# Nanobody edits against the S1 motif domain of Spt6

The target was the S1 motif domain of transcription elongation factor Spt6 from Emericella nidulans.

Target sequence: GMVVPISIKSIRDDHIEGKLDCGVDALVGESEMTDRYDIPVRAIYSLHQTVPAKVMFLNRKTFTCNVSLR

Starting nanobody, numbered sequentially along the chain: QVQLQQSGGGLVQAGGSLRLSCAASGRTSGTFAMGWFRQAPGKEREFVGGINLVFGRTTYADSVRGRFTISRDDAKATVYLQMNSLKPEDTAVYYCATSKDGFFDGTGGNVDIWGQGTQVTVSS

Co-folded model of the target and the binder:
Amino acid sequence: GMVVPISIKSIRDDHIEGKLDCGVDALVGESEMTDRYDIPVRAIYSLHQTVPAKVMFLNRKTFTCNVSLR
Amino acid sequence: QVQLQQSGGGLVQAGGSLRLSCAASGRTSGTFAMGWFRQAPGKEREFVGGINLVFGRTTYADSVRGRFTISRDDAKATVYLQMNSLKPEDTAVYYCATSKDGFFDGTGGNVDIWGQGTQVTVSS
């Protein structure tokens, strides 16, 4: 559950891709993008934006994690 | 809903090789990992290996590392498990699995969809 900054690298319909400062790749699943169901995701976030993200799971072997932006 | 079709199991002698396939069809949006678990008679289902479909990274259980390799063919929406240097202890029913989390937690608790299973039997 640690909160860390991530840089948004890609915004897709079903996920967001980001990167932590240490280089770990971050995945935001569709249900973890926002608490705002009334606004399109692309209206909330922009490429290269830095946002706080809660780490849900970190895979140290692959340098990837799942994070939440909610 | 995602549907999974497995193929490629069978009987092989120790030291041999098999390749398992898992083809995904239906609504694949939101599926971020695919992989395999296995269950030998009288044992709990255990993680074998998986691939993060977003970043392309693979993870393997220690017992199969160096012998099993996961690959994919995105055009066919298919993931493969190449099993080399097979041992009798690899005998099990192998289940393809998907996850919405980009990873598997090792227990199968975050599996979204399970495949039907395929028997792999390795004779000594």
């Amino acid at each position: 559950g640690m909160v860390v900054p991530i840089s948004i690298k890609s915004i897709r319909d079903d996920h967001i891709e980001g990167k932590l400062d240490c280089g770990v790749d971050a995945l935001v699943g569709e249900s973890e993008m926002t608490d705002r169901y009334d606004i399109p995701v692309r209206a909330i976030y922009s490429l290269h934006q830095t946002v706080p993200a809660k780490v849900m799971f970190l895979n140290r072997k692959t340098f990837t994690c799942n994070v939440s932006l909610r | 809903q995602v549907q999974l079709q497995q193929s490629g199991g069978g009987l092989v002698q120790a030291g041999g090789s098999l390749r398992l396939s898992c083809a995904a069809s239906g609504r694949t949006s939101g599926t971020f990992a695919m992989g395999w678990f296995r269950q030998a008679p009288g044992k709990e289902r255990e993680f074998v290996g998986g691939i993060n479909l977003v970043f392309g990274r693979t993870t393997y259980a220690d017992s199969v590392r160096g012998r099993f390799t996961i690959s994919r063919d995105d055009a066919k929406a298919t993931v493969y498990l190449q099993m080399n240097s097979l041992k009798p202890e690899d005998t099990a029913v192998y289940y393809c699995a998907t996850s919405k989390d980009g990873f598997f937690d090792g227990t199968g608790g975050n599996v979204d969809i399970w495949g039907q299973g395929t028997q792999v039997t390795v004779s000594s």

All structures and effects on binding described here were computed, not measured in an experiment.

1. With Asp101Ser in the binder's CDR3, predicted binding stayed about level with the starting design, which served as the baseline. Asp101 had only grazed the target's Leu27 and Asn66, while serine made a backbone hydrogen bond to Asn66. Neither that bond nor the removal of a negative charge brought a clear benefit, and the edit was not kept.

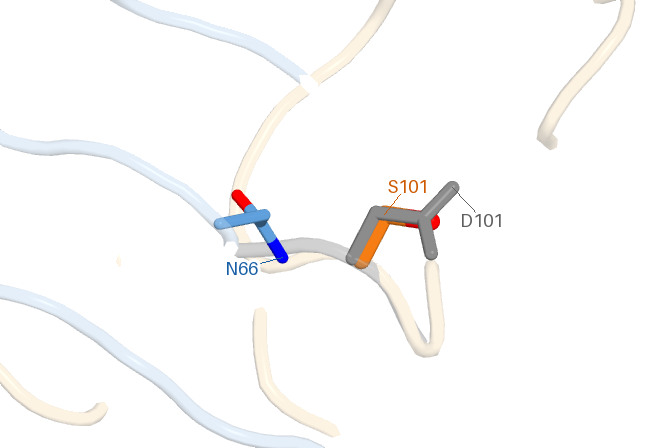
Asp101Ser beside the target's Asn66, with the old side chain in gray, the new one in orange and target residues in blue. Each close-up shows one of several predicted models, with close polar atoms joined by dashes; only those that persist from model to model count as bonds in the text.

2. For Phe32Leu in CDR1, expected binding was far weaker than the baseline's. The binder's Phe32 had rested against the target's Asp14, His15 and Leu27, and the leucine design could not be placed reliably on the target. Leucine is also hydrophobic, so this patch probably needed the size or flat face of the ring.

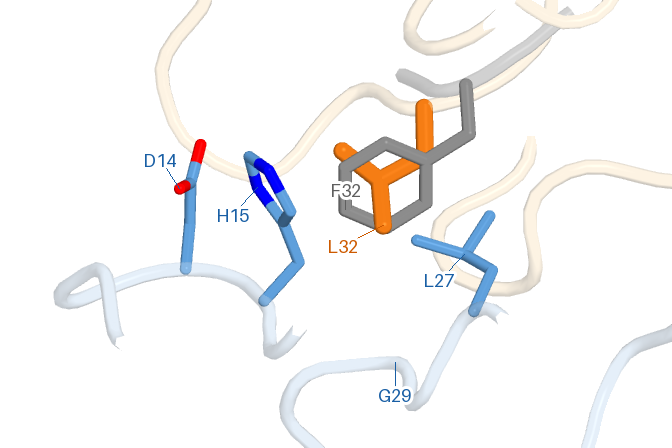
Phe32Leu with the target's Asp14, His15, Leu27 and Gly29.

3. Val54Ser and Arg57Ser, both in CDR2, greatly impaired predicted binding. Val54 had lain against the target's His15, Glu17 and Leu27. Arg57 had formed a salt bridge with the target's Asp25, hydrogen-bonded to the backbone of Thr62 and packed against Thr62 and Thr64. No dependable binding arrangement emerged with the serines. Both a nonpolar surface and a long, charged side chain were removed, and either loss could have been responsible.

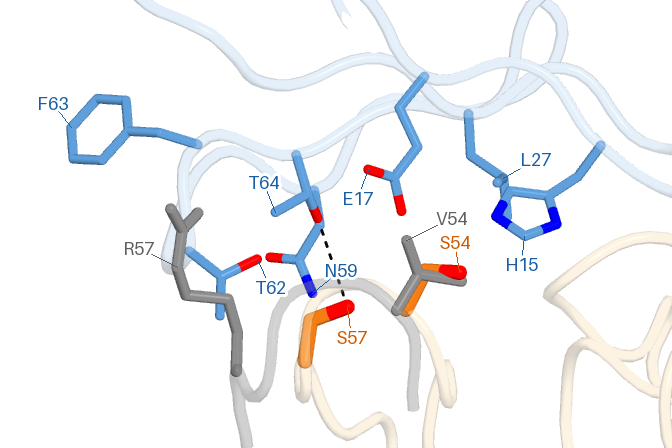
Val54Ser and Arg57Ser with the target's His15, Glu17, Leu27, Asn59, Thr62, Phe63 and Thr64.

4. Predicted binding with Phe55Ala and Thr58Val worsened sharply. The binder's Phe55 in CDR2 had covered a broad patch formed by the target's Glu17, Asp25, Ala26, Leu27 and Thr64, whereas Thr58 only brushed Thr62. The new design's position on the target was uncertain. Shrinking the ring to a methyl group was the likelier cause, although this pair did not separate the edits.

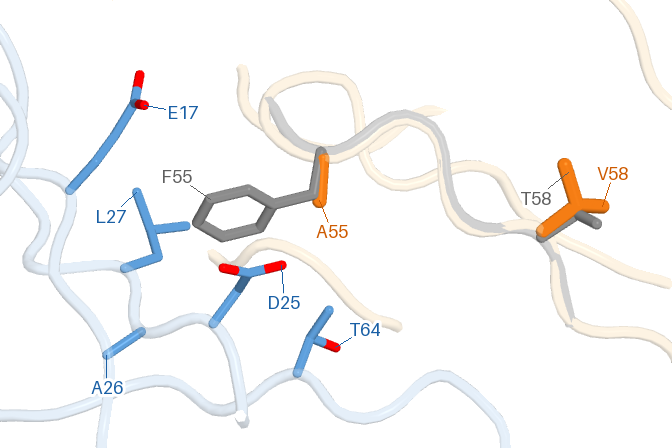
Phe55Ala and Thr58Val laid onto the earlier design's pose, with the target's Glu17, Asp25, Ala26, Leu27 and Thr64.

5. When Phe32Trp was combined with Asn52Ser in CDR2, predicted binding fell a long way, and no reliable complex was obtained. Tryptophan put a larger ring system where Phe32 had met the target's Asp14, His15 and Leu27. Serine shortened a residue that had only just reached the target's Thr64. Crowding at binder position 32 and a disturbed loop at 52 were both possible explanations.

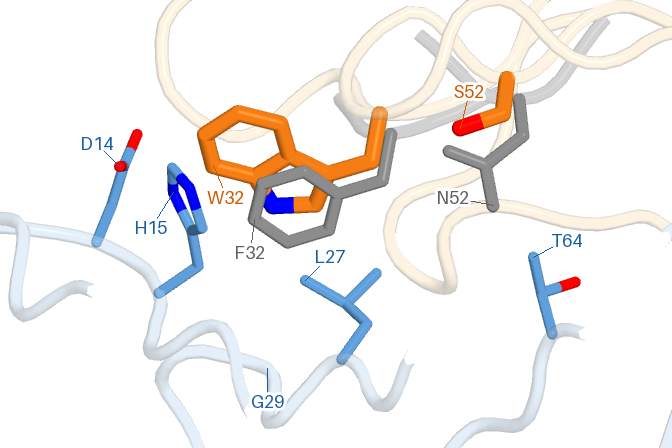
Phe32Trp and Asn52Ser with the target's Asp14, His15, Leu27, Gly29 and Thr64.

6. For Asn52Thr alone, expected binding was much weaker than the baseline's, again without a trustworthy placement. Asn52's glancing contact with the target's Thr64 did not explain so large a loss. Threonine branches close to the backbone and may have altered the shape of CDR2, which carries the binder's Val54, Phe55 and Arg57.

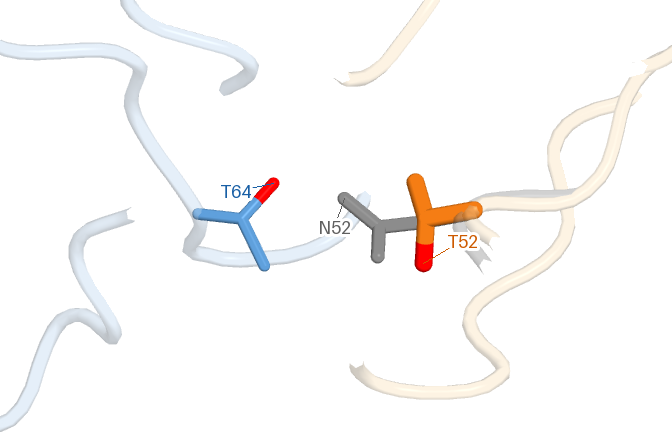
Asn52Thr beside the target's Thr64.

7. Ser29Asp in CDR1 severely impaired predicted binding. Ser29 had hydrogen-bonded to the target's Asp14, and the aspartate design found no convincing way to sit on the target. The target's Asp13, Asp14 and Glu30 make this region acidic, so an added negative charge was probably repelled.

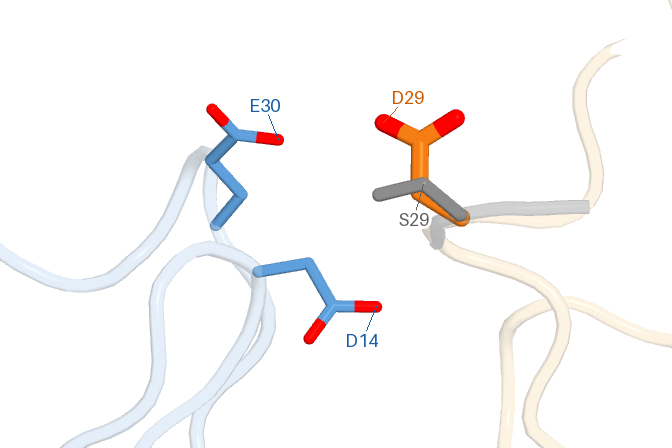
Ser29Asp with the target's Asp14 and Glu30.

8. Predicted binding with Thr58Ala in CDR2 and Gly102Glu in CDR3 worsened greatly, and the complex could not be modelled with confidence. The original contacts were marginal, Thr58 with the target's Thr62 and Gly102 with its Leu27 and Asn66. Glutamate may not have fitted where glycine had needed no room, or the loop may have relied on glycine's flexibility. A contribution from Thr58Ala could not be excluded.

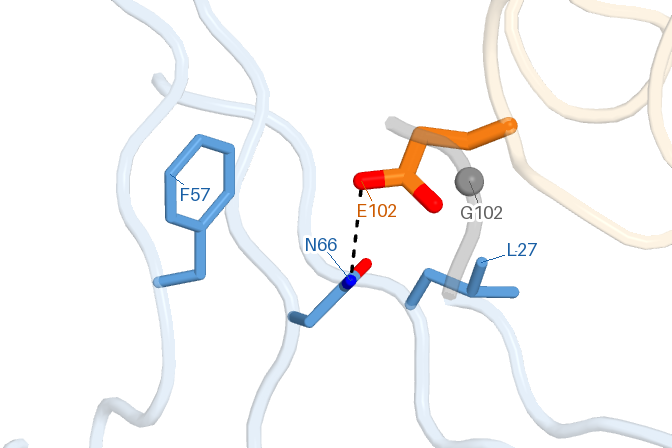
Gly102Glu with the target's Leu27, Phe57 and Asn66.

9. With Arg57His and Thr58Asn, predicted binding went down. His57 still touched the target's Thr62 but lost arginine's salt bridge to Asp25, its hydrogen bond to the Thr62 backbone and its contact with Thr64. Asn58 made no consistent contact. Elsewhere, the binder's Phe32 gained the target's Gly29, Ser29 lost its bond to the target's Asp14, and framework Arg65 was no longer near the target's like-charged Lys61. Histidine's shorter reach and weaker tendency to carry a charge plausibly explained the decline, though it was not tested alone.

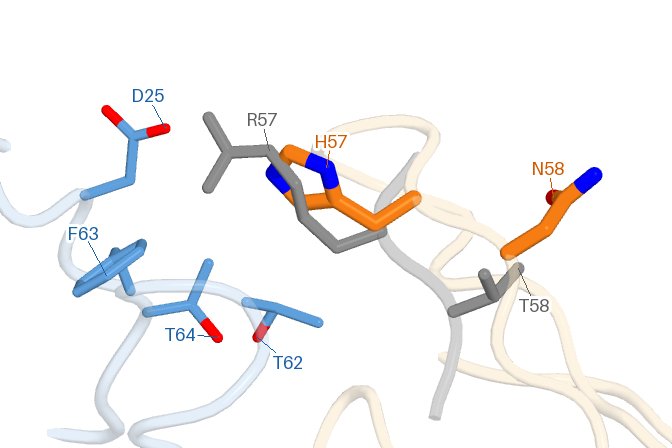
Arg57His and Thr58Asn with the target's Asp25, Thr62, Phe63 and Thr64.

10. For Ser29Arg with Asp101Leu, expected binding was far stronger than the baseline's. In place of serine's hydrogen bond to the target's Asp14, Arg29 packed against Asp13 and Asp14, hydrogen-bonded to the Asp13 backbone and formed a salt bridge with Glu30. A long, positive side chain seemed well suited to the acidic region where aspartate had fared poorly. Leu101 made a backbone hydrogen bond to the target's Asn66, as serine had in design 1 without benefit. The gain could not be divided between the edits, and both entered the new baseline.

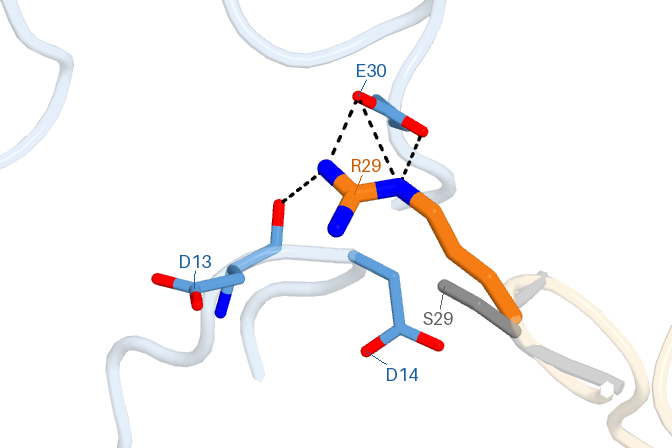
Ser29Arg with the target's Asp13, Asp14 and Glu30.

11. Gly30Ser in CDR1 and Phe103Tyr in CDR3 together improved predicted binding. Ser30 kept glycine's backbone hydrogen bond to the target's Asp14 and added a hydrogen bond to Glu30, giving that carboxylate a second partner alongside the binder's Arg29. Tyr103 stayed against the target's Phe57, as phenylalanine had, and also touched Asn66. Either added hydroxyl could have helped, and both edits were carried forward.

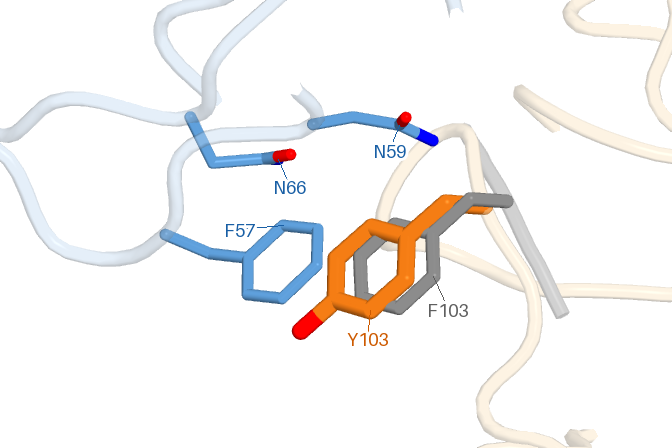
Phe103Tyr with the target's Phe57, Asn59 and Asn66.

12. Predicted binding with Phe55Ser worsened drastically, leaving no reliable placement. A small polar side chain presumably could not replace the ring's packing across the target's Glu17, Asp25, Ala26, Leu27 and Thr64. This single edit showed the importance of Phe55 that design 4 had only suggested.

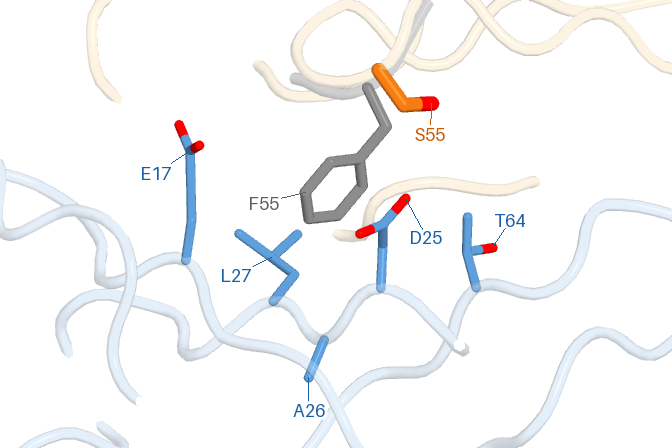
Phe55Ser laid onto the earlier design's pose, with the target's Glu17, Asp25, Ala26, Leu27 and Thr64.

13. When Arg29Ser restored the starting residue, predicted binding dropped. Serine merely rested against the target's Asp14, without arginine's salt bridge to Glu30 or its contacts with Asp13. This isolated a benefit from Arg29, probably through its charge and reach, though it did not show that Arg29 supplied the whole gain in design 10. Arginine stayed in the baseline.

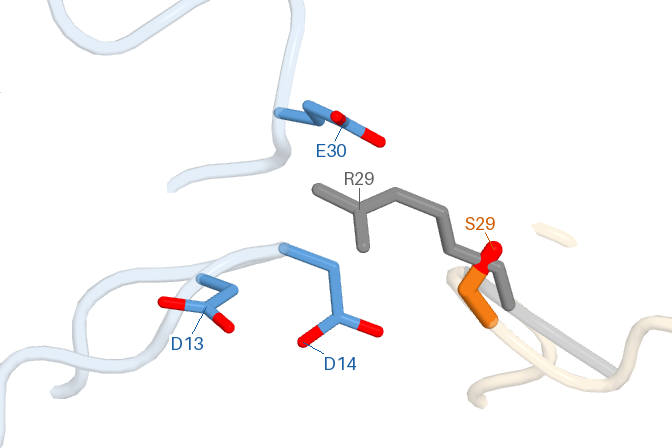
Arg29Ser with the target's Asp13, Asp14 and Glu30.

14. For Tyr103Trp, expected binding was roughly on par with the baseline's. Tryptophan kept the packing against the target's Phe57 and exchanged tyrosine's contact with Asn66 for a hydrogen bond to it. The site apparently had room for a larger aromatic side chain but did not reward it, and tyrosine was retained.

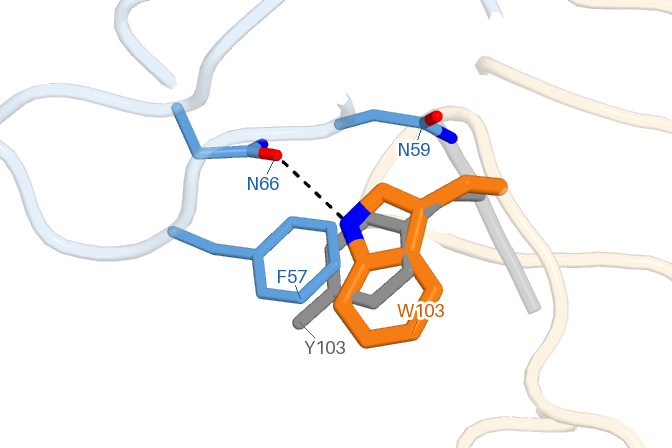
Tyr103Trp with the target's Phe57, Asn59 and Asn66.

15. Phe32Trp with Leu101Phe greatly impaired predicted binding. Trp32 met the same target residues as Phe32, namely Asp14, His15 and Leu27, but Phe101 only grazed the target's Asn66 and lost the backbone hydrogen bond. The binder's Arg29 also lost its packing against the target's Asp13, and Ser30 its backbone bond to Asp14. One or both bulkier side chains may have pushed the loops out of position.

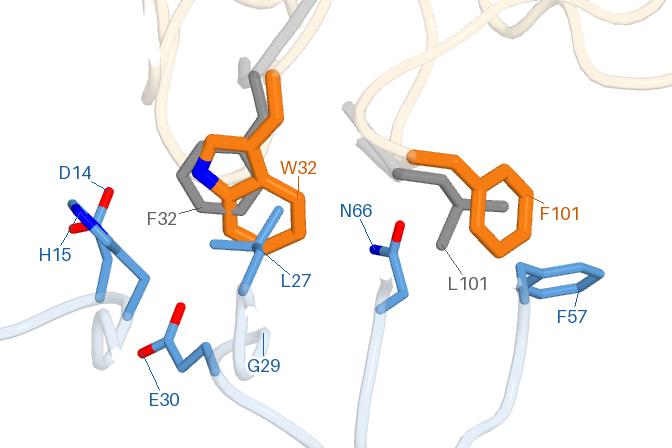
Phe32Trp and Leu101Phe with the target's Asp14, His15, Leu27, Gly29, Glu30, Phe57 and Asn66.

16. Predicted binding with Phe32Val worsened steeply, and the design had no dependable position on the target. Valine was probably too short to span the target's Asp14, His15 and Leu27. As with leucine in design 2, an aliphatic side chain did not stand in for the ring, even with the edits gathered since.

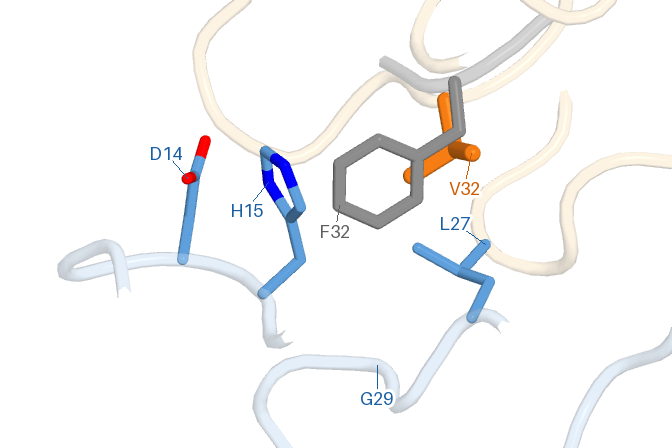
Phe32Val with the target's Asp14, His15, Leu27 and Gly29.

17. With Asn52His, predicted binding went up. Histidine packed against the target's Thr64, which asparagine had only skimmed, while the binder's Val54 lost contact with the target's Leu27. The imidazole ring probably filled the space beside Thr64 better while keeping asparagine's planar, polar character, which the threonine and serine tried earlier lacked. This design became the baseline.

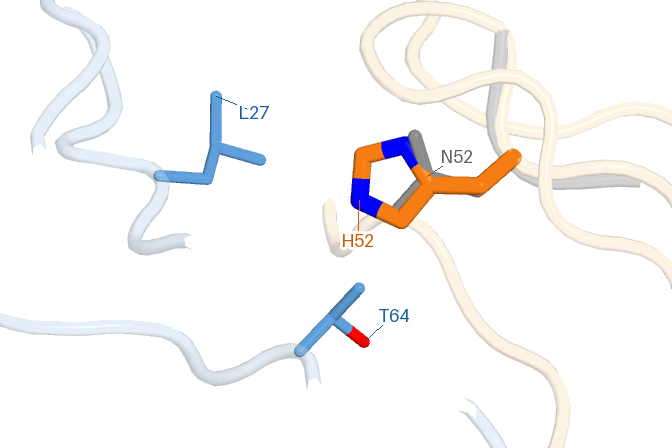
Asn52His with the target's Leu27 and Thr64.

18. For Phe32Gln with Leu101Asn, expected binding was far weaker than the baseline's. Gln32 kept contact with the target's Leu27 and hydrogen-bonded to Asn66, but no longer packed against Asp14 or His15. Asn101 lost the backbone bond to the target's Asn66 and scarcely reached it. The binder's Val54 regained the target's Leu27, while Ser30 lost its backbone bond to Asp14. The new contacts apparently did not make up for the lost ones, although the share of each edit was unknown.

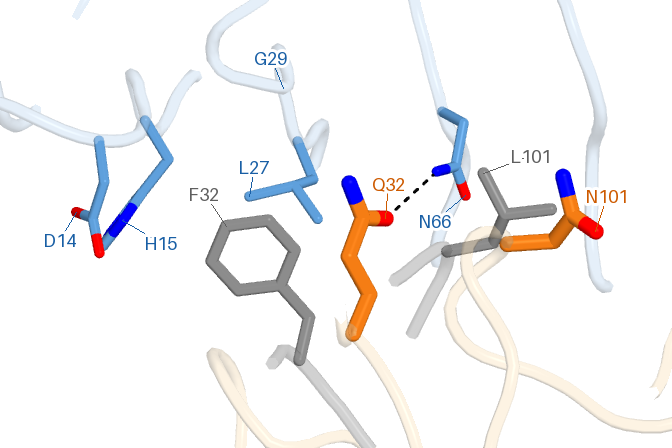
Phe32Gln and Leu101Asn with the target's Asp14, His15, Leu27, Gly29 and Asn66.

19. Phe32Tyr with Tyr103Asp impaired predicted binding. Tyr32 packed against the target's His15, Leu27 and Gly29 and hydrogen-bonded to the backbones of Asp14 and Glu30. Asp103 still touched the target's Phe57 and added packing and a hydrogen bond with Asn59, and the binder's Arg29 gained packing against the target's Glu30. These added contacts did not explain the decline. A carboxylate may have been a poor partner for Phe57, or the Tyr32 hydroxyl may have been costly to bury. Neither edit was kept.

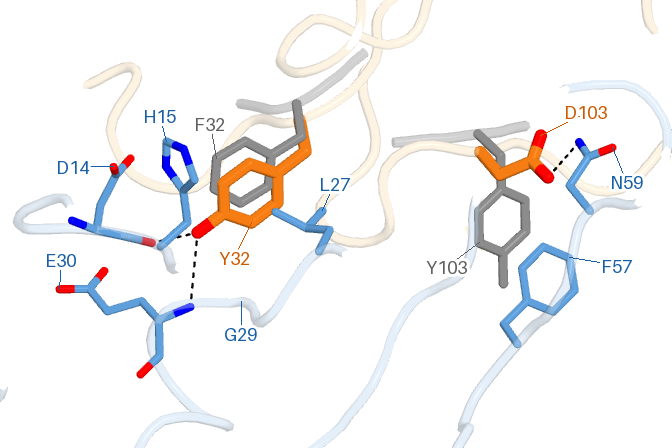
Phe32Tyr and Tyr103Asp with the target's Asp14, His15, Leu27, Gly29, Glu30, Phe57 and Asn59.

Design 17 was the best overall, with a confidently modelled interface and predicted binding far stronger than at the start. It carried Ser29Arg, Gly30Ser, Asn52His, Asp101Leu and Phe103Tyr.

Final sequence: QVQLQQSGGGLVQAGGSLRLSCAASGRTRSTFAMGWFRQAPGKEREFVGGIHLVFGRTTYADSVRGRFTISRDDAKATVYLQMNSLKPEDTAVYYCATSKLGYFDGTGGNVDIWGQGTQVTVSS

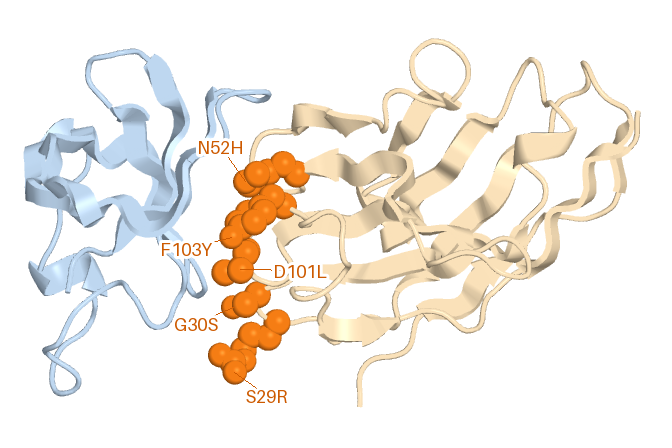
The final complex, with the target in pale blue, the binder in pale orange and side chains that differ from the start as orange spheres.

The predictions favored a binder with two phenylalanines on the target's strands: Phe32 against His15, Leu27 and the neighboring loop residue Asp14, and Phe55 across Glu17, Asp25, Ala26, Leu27 and Thr64. Every design that replaced either one fared worse, although only Phe32Leu, Phe32Val and Phe55Ser were tested alone.

Around these rings, the predictions favored positive charges facing the target's acids, with the binder's Arg29 paired to Glu30 and Arg57 to Asp25. Support for Arg57 came only from paired edits, as did that for Val54 against the target's His15 and Glu17. A planar histidine suited binder position 52 beside the target's Thr64, and either tyrosine or tryptophan suited position 103 against its Phe57. The binder's Ser30, bonded to the target's Asp14 and Glu30, and Leu101, with its backbone bond to Asn66, arrived in improving pairs and had no separately established benefit.

The predictions disfavored a negative charge at binder position 29, aliphatic side chains at 32, threonine at 52 and small side chains at 55. They also gave little reason to trade aromatic packing for extra hydrogen bonds.